User: The target is a phosphotransferase from Micrococcales: MVEYVEGTLAMDQSPLGNDDLRRVGRMIREIHDASEATVIANPGGWKMLLPAENPDLMCHNDLAPWNLIMGERWVFIDWDGAGPSTRLWDLAYAAQSFGQLVHGQPVAEAAIRLGAFADGYAADDSLRKALPAAMAKRATAMFNLLKSSNETGFQPWAAMYLNGHGDHWRTAAEYVAHNQEAWAHALVQR

The starting minibinder is: MKKTIEVLWTLSARKKDSPYGIYVVIDIVSEDYAEEAEKFLEKLKENFEKHGFDAEVSSRWVVKE

Advisor: Every structure and outcome here is a computed prediction, not a laboratory measurement.

User: What does G21A/D27L/E31Q/F53Y do to the binder? G21 grazes target M27, R73 and W74, F53 rests on target A34, and D27 and E31 have no steady partners.

Advisor: Predicted affinity is much lower. No reliable pose emerges, so contacts cannot explain the loss. The starting design remains the parent.

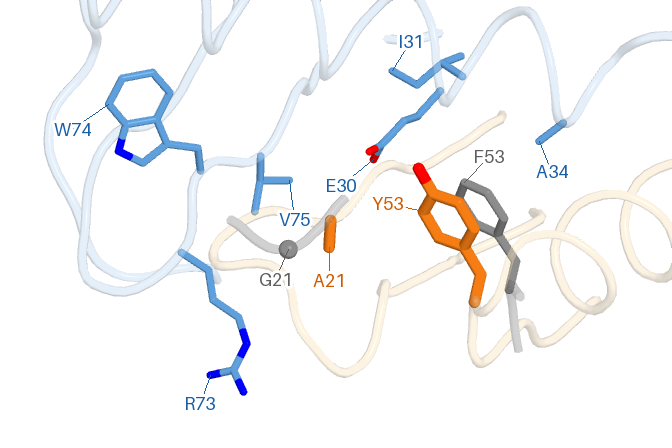
G21A and F53Y near target A34, R73 and W74, with old side chains gray, new ones orange and target residues blue. Each close-up shows one of several predicted models, with close polar atoms joined by dashes; the discussion ignores those that don't recur across predictions.

User: And Y20D/I28M/F53R? Y20 lies against target R23, R26 and M27 and hydrogen-bonds to E30; I28 touches target W46, and F53 target A34.

Advisor: Computed binding drops sharply, again without a credible pose. Putting charges at nonpolar contacts may be costly.

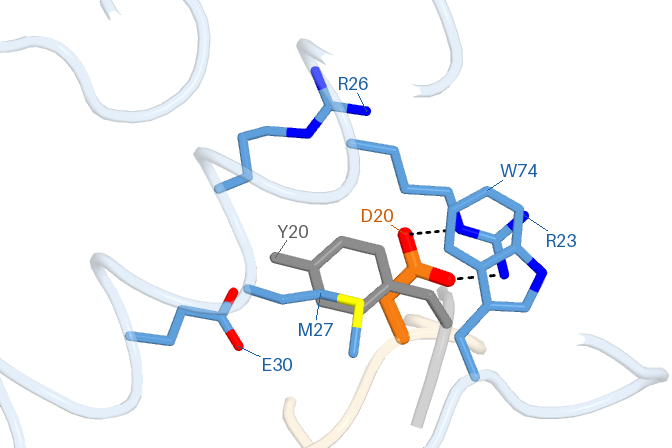
Y20D with target R23, R26, M27 and E30.

User: What about R14P/K15E/I28P/A37P? R14 and K15 form salt bridges with target E3 and E30, I28 meets target W46, and A37 has no lasting contact.

Advisor: This variant is predicted to bind far more weakly, and its placement is uncertain. Prolines could disrupt the binder's strands and helix, while E15 might repel target E30.

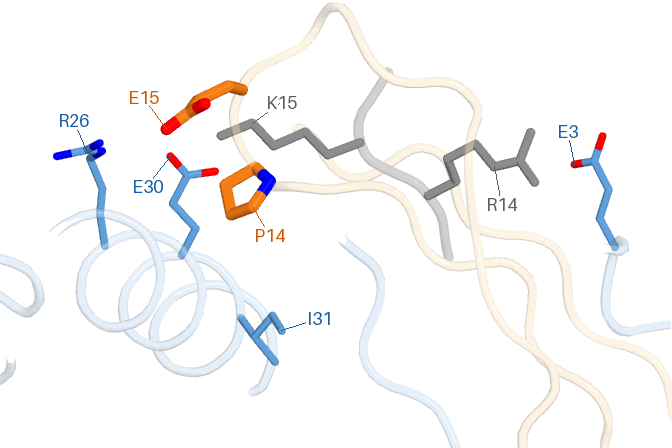
R14P and K15E, overlaid on the parent's pose, near target E3 and E30.

User: How does I26F/I28L/S30N/F48Y fare? On the target, I26 touches M58 and W79, I28 touches W46, and F48 covers A34 and S35. S30 has no steady partner.

Advisor: It is predicted to bind more tightly and becomes the parent. F26 extends its reach to target C59 and A82, and Y48 adds a hydrogen bond to target S35. L28 keeps target W46, while N30 makes only glancing contact. Fuller hydrophobic packing and the new hydroxyl plausibly help, though neither is tested alone.

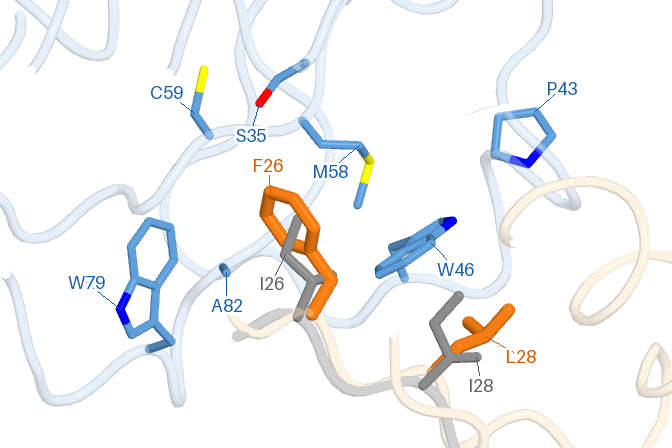
I26F and I28L with target W46, M58, C59, W79 and A82.

User: What happens with G21I/V24A/Y48W? G21 pairs with the backbone of target W74, V24 contacts target I31 and W79, and Y48 hydrogen-bonds to target S35.

Advisor: Computed binding goes down steeply. I21 meets target E3 and V75, but the W74 pairing disappears. A24 loses target I31, and W48 still packs but loses the hydrogen bond. Those losses probably outweigh the gains.

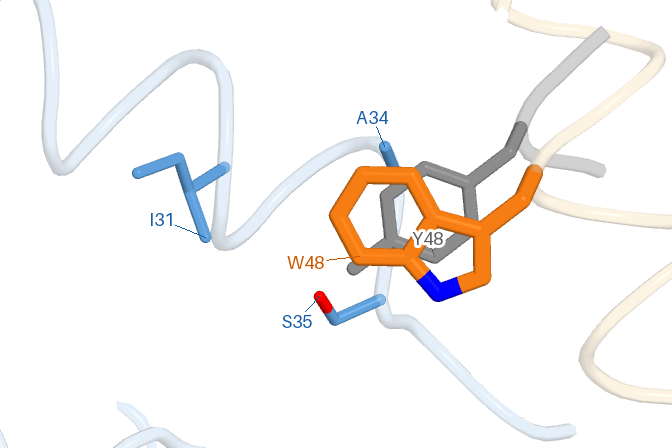
Y48W beside target I31, A34 and S35.

User: And Y20G/I22L/L41F? Y20 spans target R23, R26, M27 and E30, I22 touches target E30 and I31, and L41 has no stable contact.

Advisor: Predicted affinity is higher, making this the new parent. G20 takes over the backbone bond to target W74 from G21, L22 adds target M27, and F41 reaches target W46. The tyrosine is evidently dispensable here, perhaps because packing elsewhere compensates.

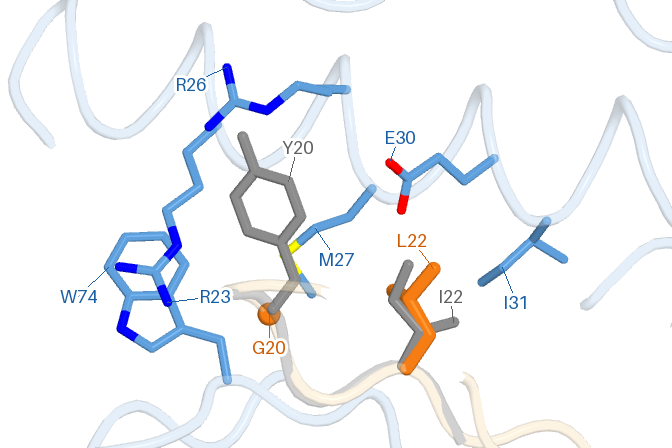
Y20G and I22L with target M27, E30, I31 and W74.

User: What about P19Y/L44S/Y48T? P19 skims target R23 and E72, L44 contacts target S35 and M58, and Y48 sits on target A34 and S35.

Advisor: These mutations are predicted to diminish binding greatly, leaving no dependable pose. Small polar residues at 44 and 48 may strip the binder's helix of its packing surface.

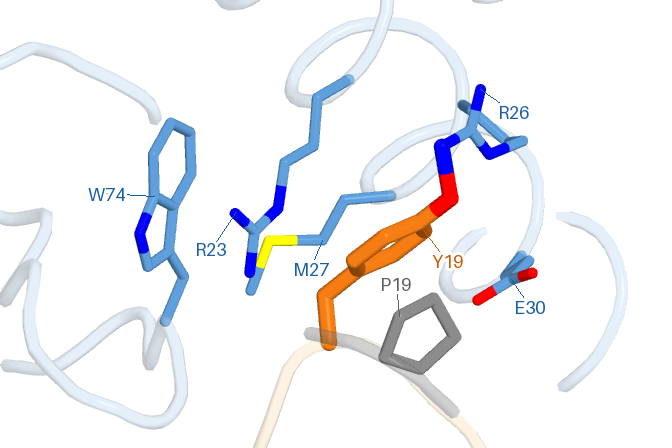
P19Y near target R23, R26 and M27.

User: How about E36F/Y48H/E56Q? E36 hydrogen-bonds to the backbone of target N42, Y48 to target S35, and E56 has no regular partner.

Advisor: Computed binding goes down. F36 only brushes the target, and Q56 stays uninvolved. H48 keeps the packing but bonds to the backbone of target A34 instead. Losing the original hydrogen bonds may matter.

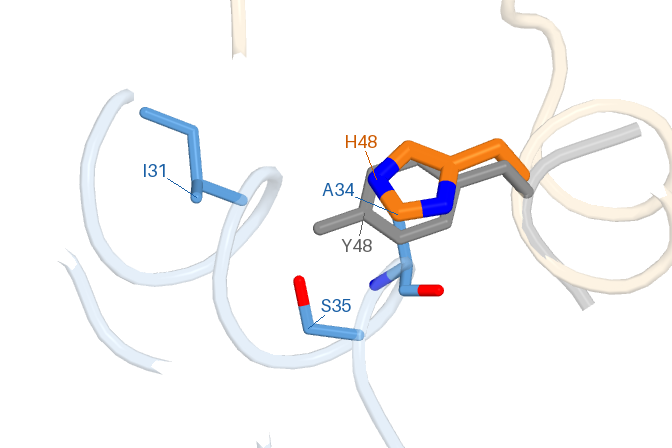
Y48H beside target A34 and S35.

User: And G21Y/F26I/L28R? G21 grazes target R73, W74 and V75; F26 contacts target M58, C59, W79 and A82; L28 lies on target G45 and W46.

Advisor: Predicted affinity falls a long way. Y21 touches target R73, but I26 retains only target M58, and R28 only target W46. The smaller isoleucine likely underfills the hydrophobic patch.

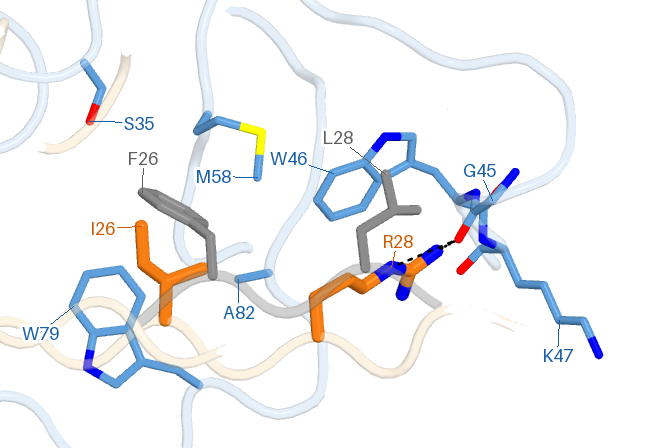
F26I and L28R with target G45, W46, M58 and W79.

User: What does E36F/L44M/E56R do? E36 bonds to the backbone of target N42, L44 meets target S35 and M58, and E56 has no steady contact.

Advisor: It is predicted to bind more weakly. F36 now packs against target I40, N42, P43 and W46, M44 trades target S35 for T38, and R56 finds no partner. Binder F26 and L28 lose some packing, which may offset the additions.

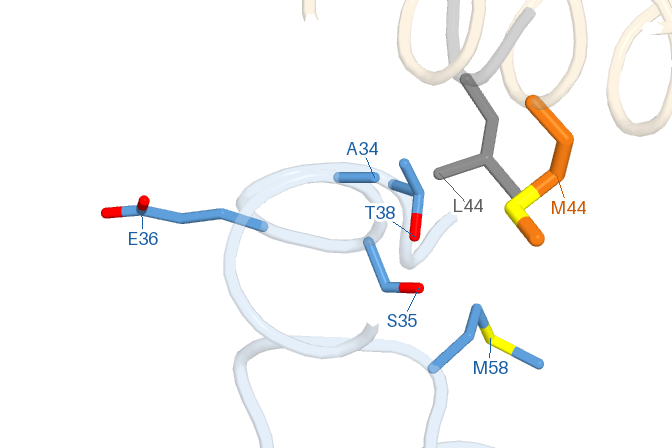
L44M with target S35, T38 and M58.

User: What about D27L/E36L/A37V/E56I? D27 and A37 brush target W46 and A41 respectively, E36 bonds to target N42, and E56 has no partner.

Advisor: Computed binding is much weaker. L36 loses the hydrogen bond and just grazes target I40, while the others make no lasting contact. The added hydrophobicity seems to buy nothing, though contacts hardly explain so large a drop.

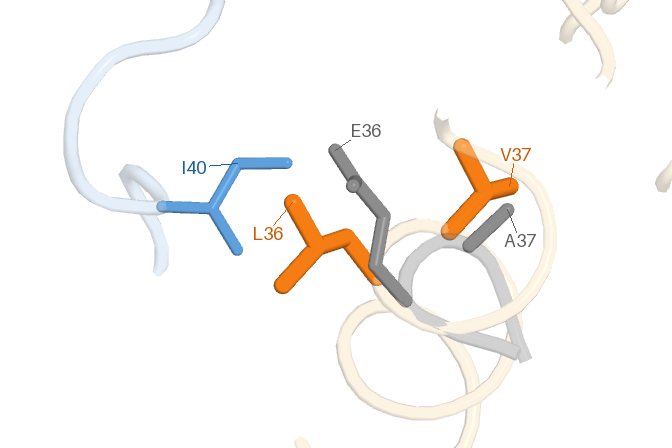
E36L and A37V near target I40, with the parent overlaid on the variant's pose.

User: And K15N/L22I/V24W? K15 forms a salt bridge with target E30, L22 contacts target M27, E30 and I31, and V24 touches target I31 and W79.

Advisor: This is predicted to diminish binding substantially. N15 loses the salt bridge, and I22 gives up target M27 and E30 while gaining W79. W24 reaches target M58, C59, W79 and A82, possibly crowding binder F26, which loses C59.

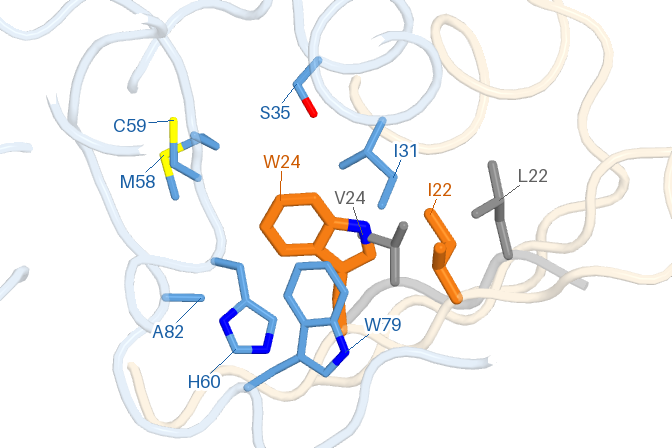
V24W and L22I with target I31, M58, C59 and W79.

User: How does K16D/P19D/G21L fare? K16 has no steady contact, P19 skims target R23 and E72, and G21 skims target R73, W74 and V75.

Advisor: It is predicted to boost binding and becomes the parent. D16 and D19 form salt bridges with target R73 and R26, and D19 also bonds through its backbone to target R23. L21 packs against target R73 and V75 and takes back the backbone pairing with W74. Matching the arginines with acids probably helps, even though binder R14 loses its bridge to target E3.

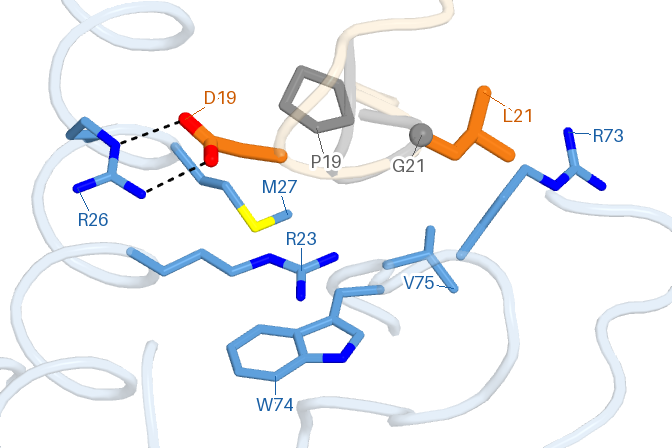
P19D and G21L with target R23, R26, R73, W74 and V75.

User: What about D19Q/F26M/E36K/F40S? D19 pairs with target R26, F26 sits among target W46, M58, C59, W79 and A82, E36 touches target P43, and F40 covers target N42, P43 and M58.

Advisor: Predicted affinity is far lower, and the pose shifts. Q19, K36 and S40 only graze the target, while M26 meets target D80 instead. Removing a salt bridge and aromatic anchors together likely loosens the fit.

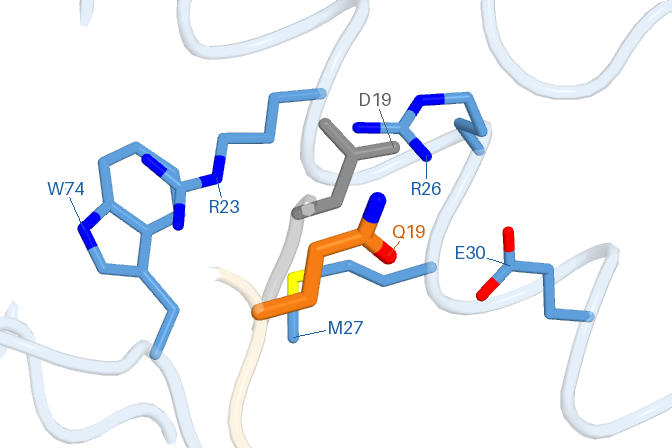
D19Q with target R23, R26 and M27.

User: And G20A/F26Y/F53R? G20 brushes target R23, M27 and W74, F26 occupies the patch around target M58 and W79, and F53 rests on target A34.

Advisor: Computed binding goes down heavily, with no trustworthy pose. A hydroxyl may suit that hydrophobic patch poorly, but F53R also appears in an earlier variant with no reliable pose, so the cause is unresolved.

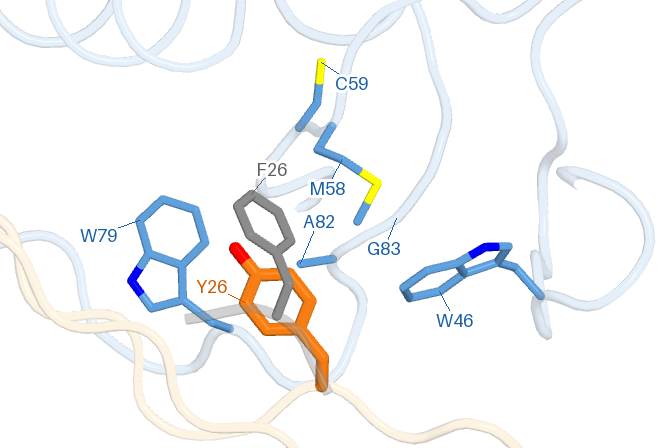
F26Y with target W46, M58, C59, W79 and A82.

User: Which design is best overall, and what does this target want?

Advisor: The best carries I26F/I28L/S30N/F48Y, Y20G/I22L/L41F and K16D/P19D/G21L. It is predicted to bind far more tightly than the start, with a confidently modelled interface: MKKTIEVLWTLSARKDDSDGLLYVVFDLVNEDYAEEAEKFFEKLKENYEKHGFDAEVSSRWVVKE

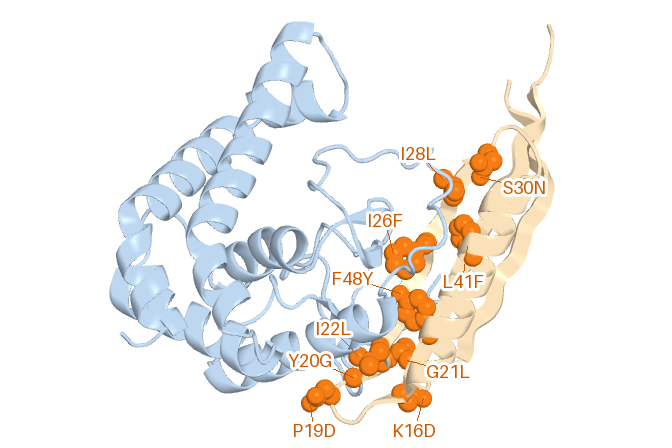
The final complex, with the target pale blue, the binder pale orange and side chains changed from the start as orange spheres.

The predictions favor a hydrophobic binder strand: L21 pairing with the backbone of target W74, L22 against target M27 and I31, valines 24 and 25 on target W79, F26 in the patch around target M58 and W79, and L28 on target W46.

From the binder's helix and following loop, they favor F40 and L44 on target M58, F41 on target W46, Y48 hydrogen-bonding to target S35, and H51 and F53 against target A34. Charges should be complementary, with binder K15 facing target E30, and D16 and D19 facing target R73 and R26.

They disfavor prolines within strands or the helix, small polar replacements at 40, 44 or 48, tryptophan at 24, and replacing F26, E36 or F53. Because every variant combines mutations, these preferences for individual positions remain inferences.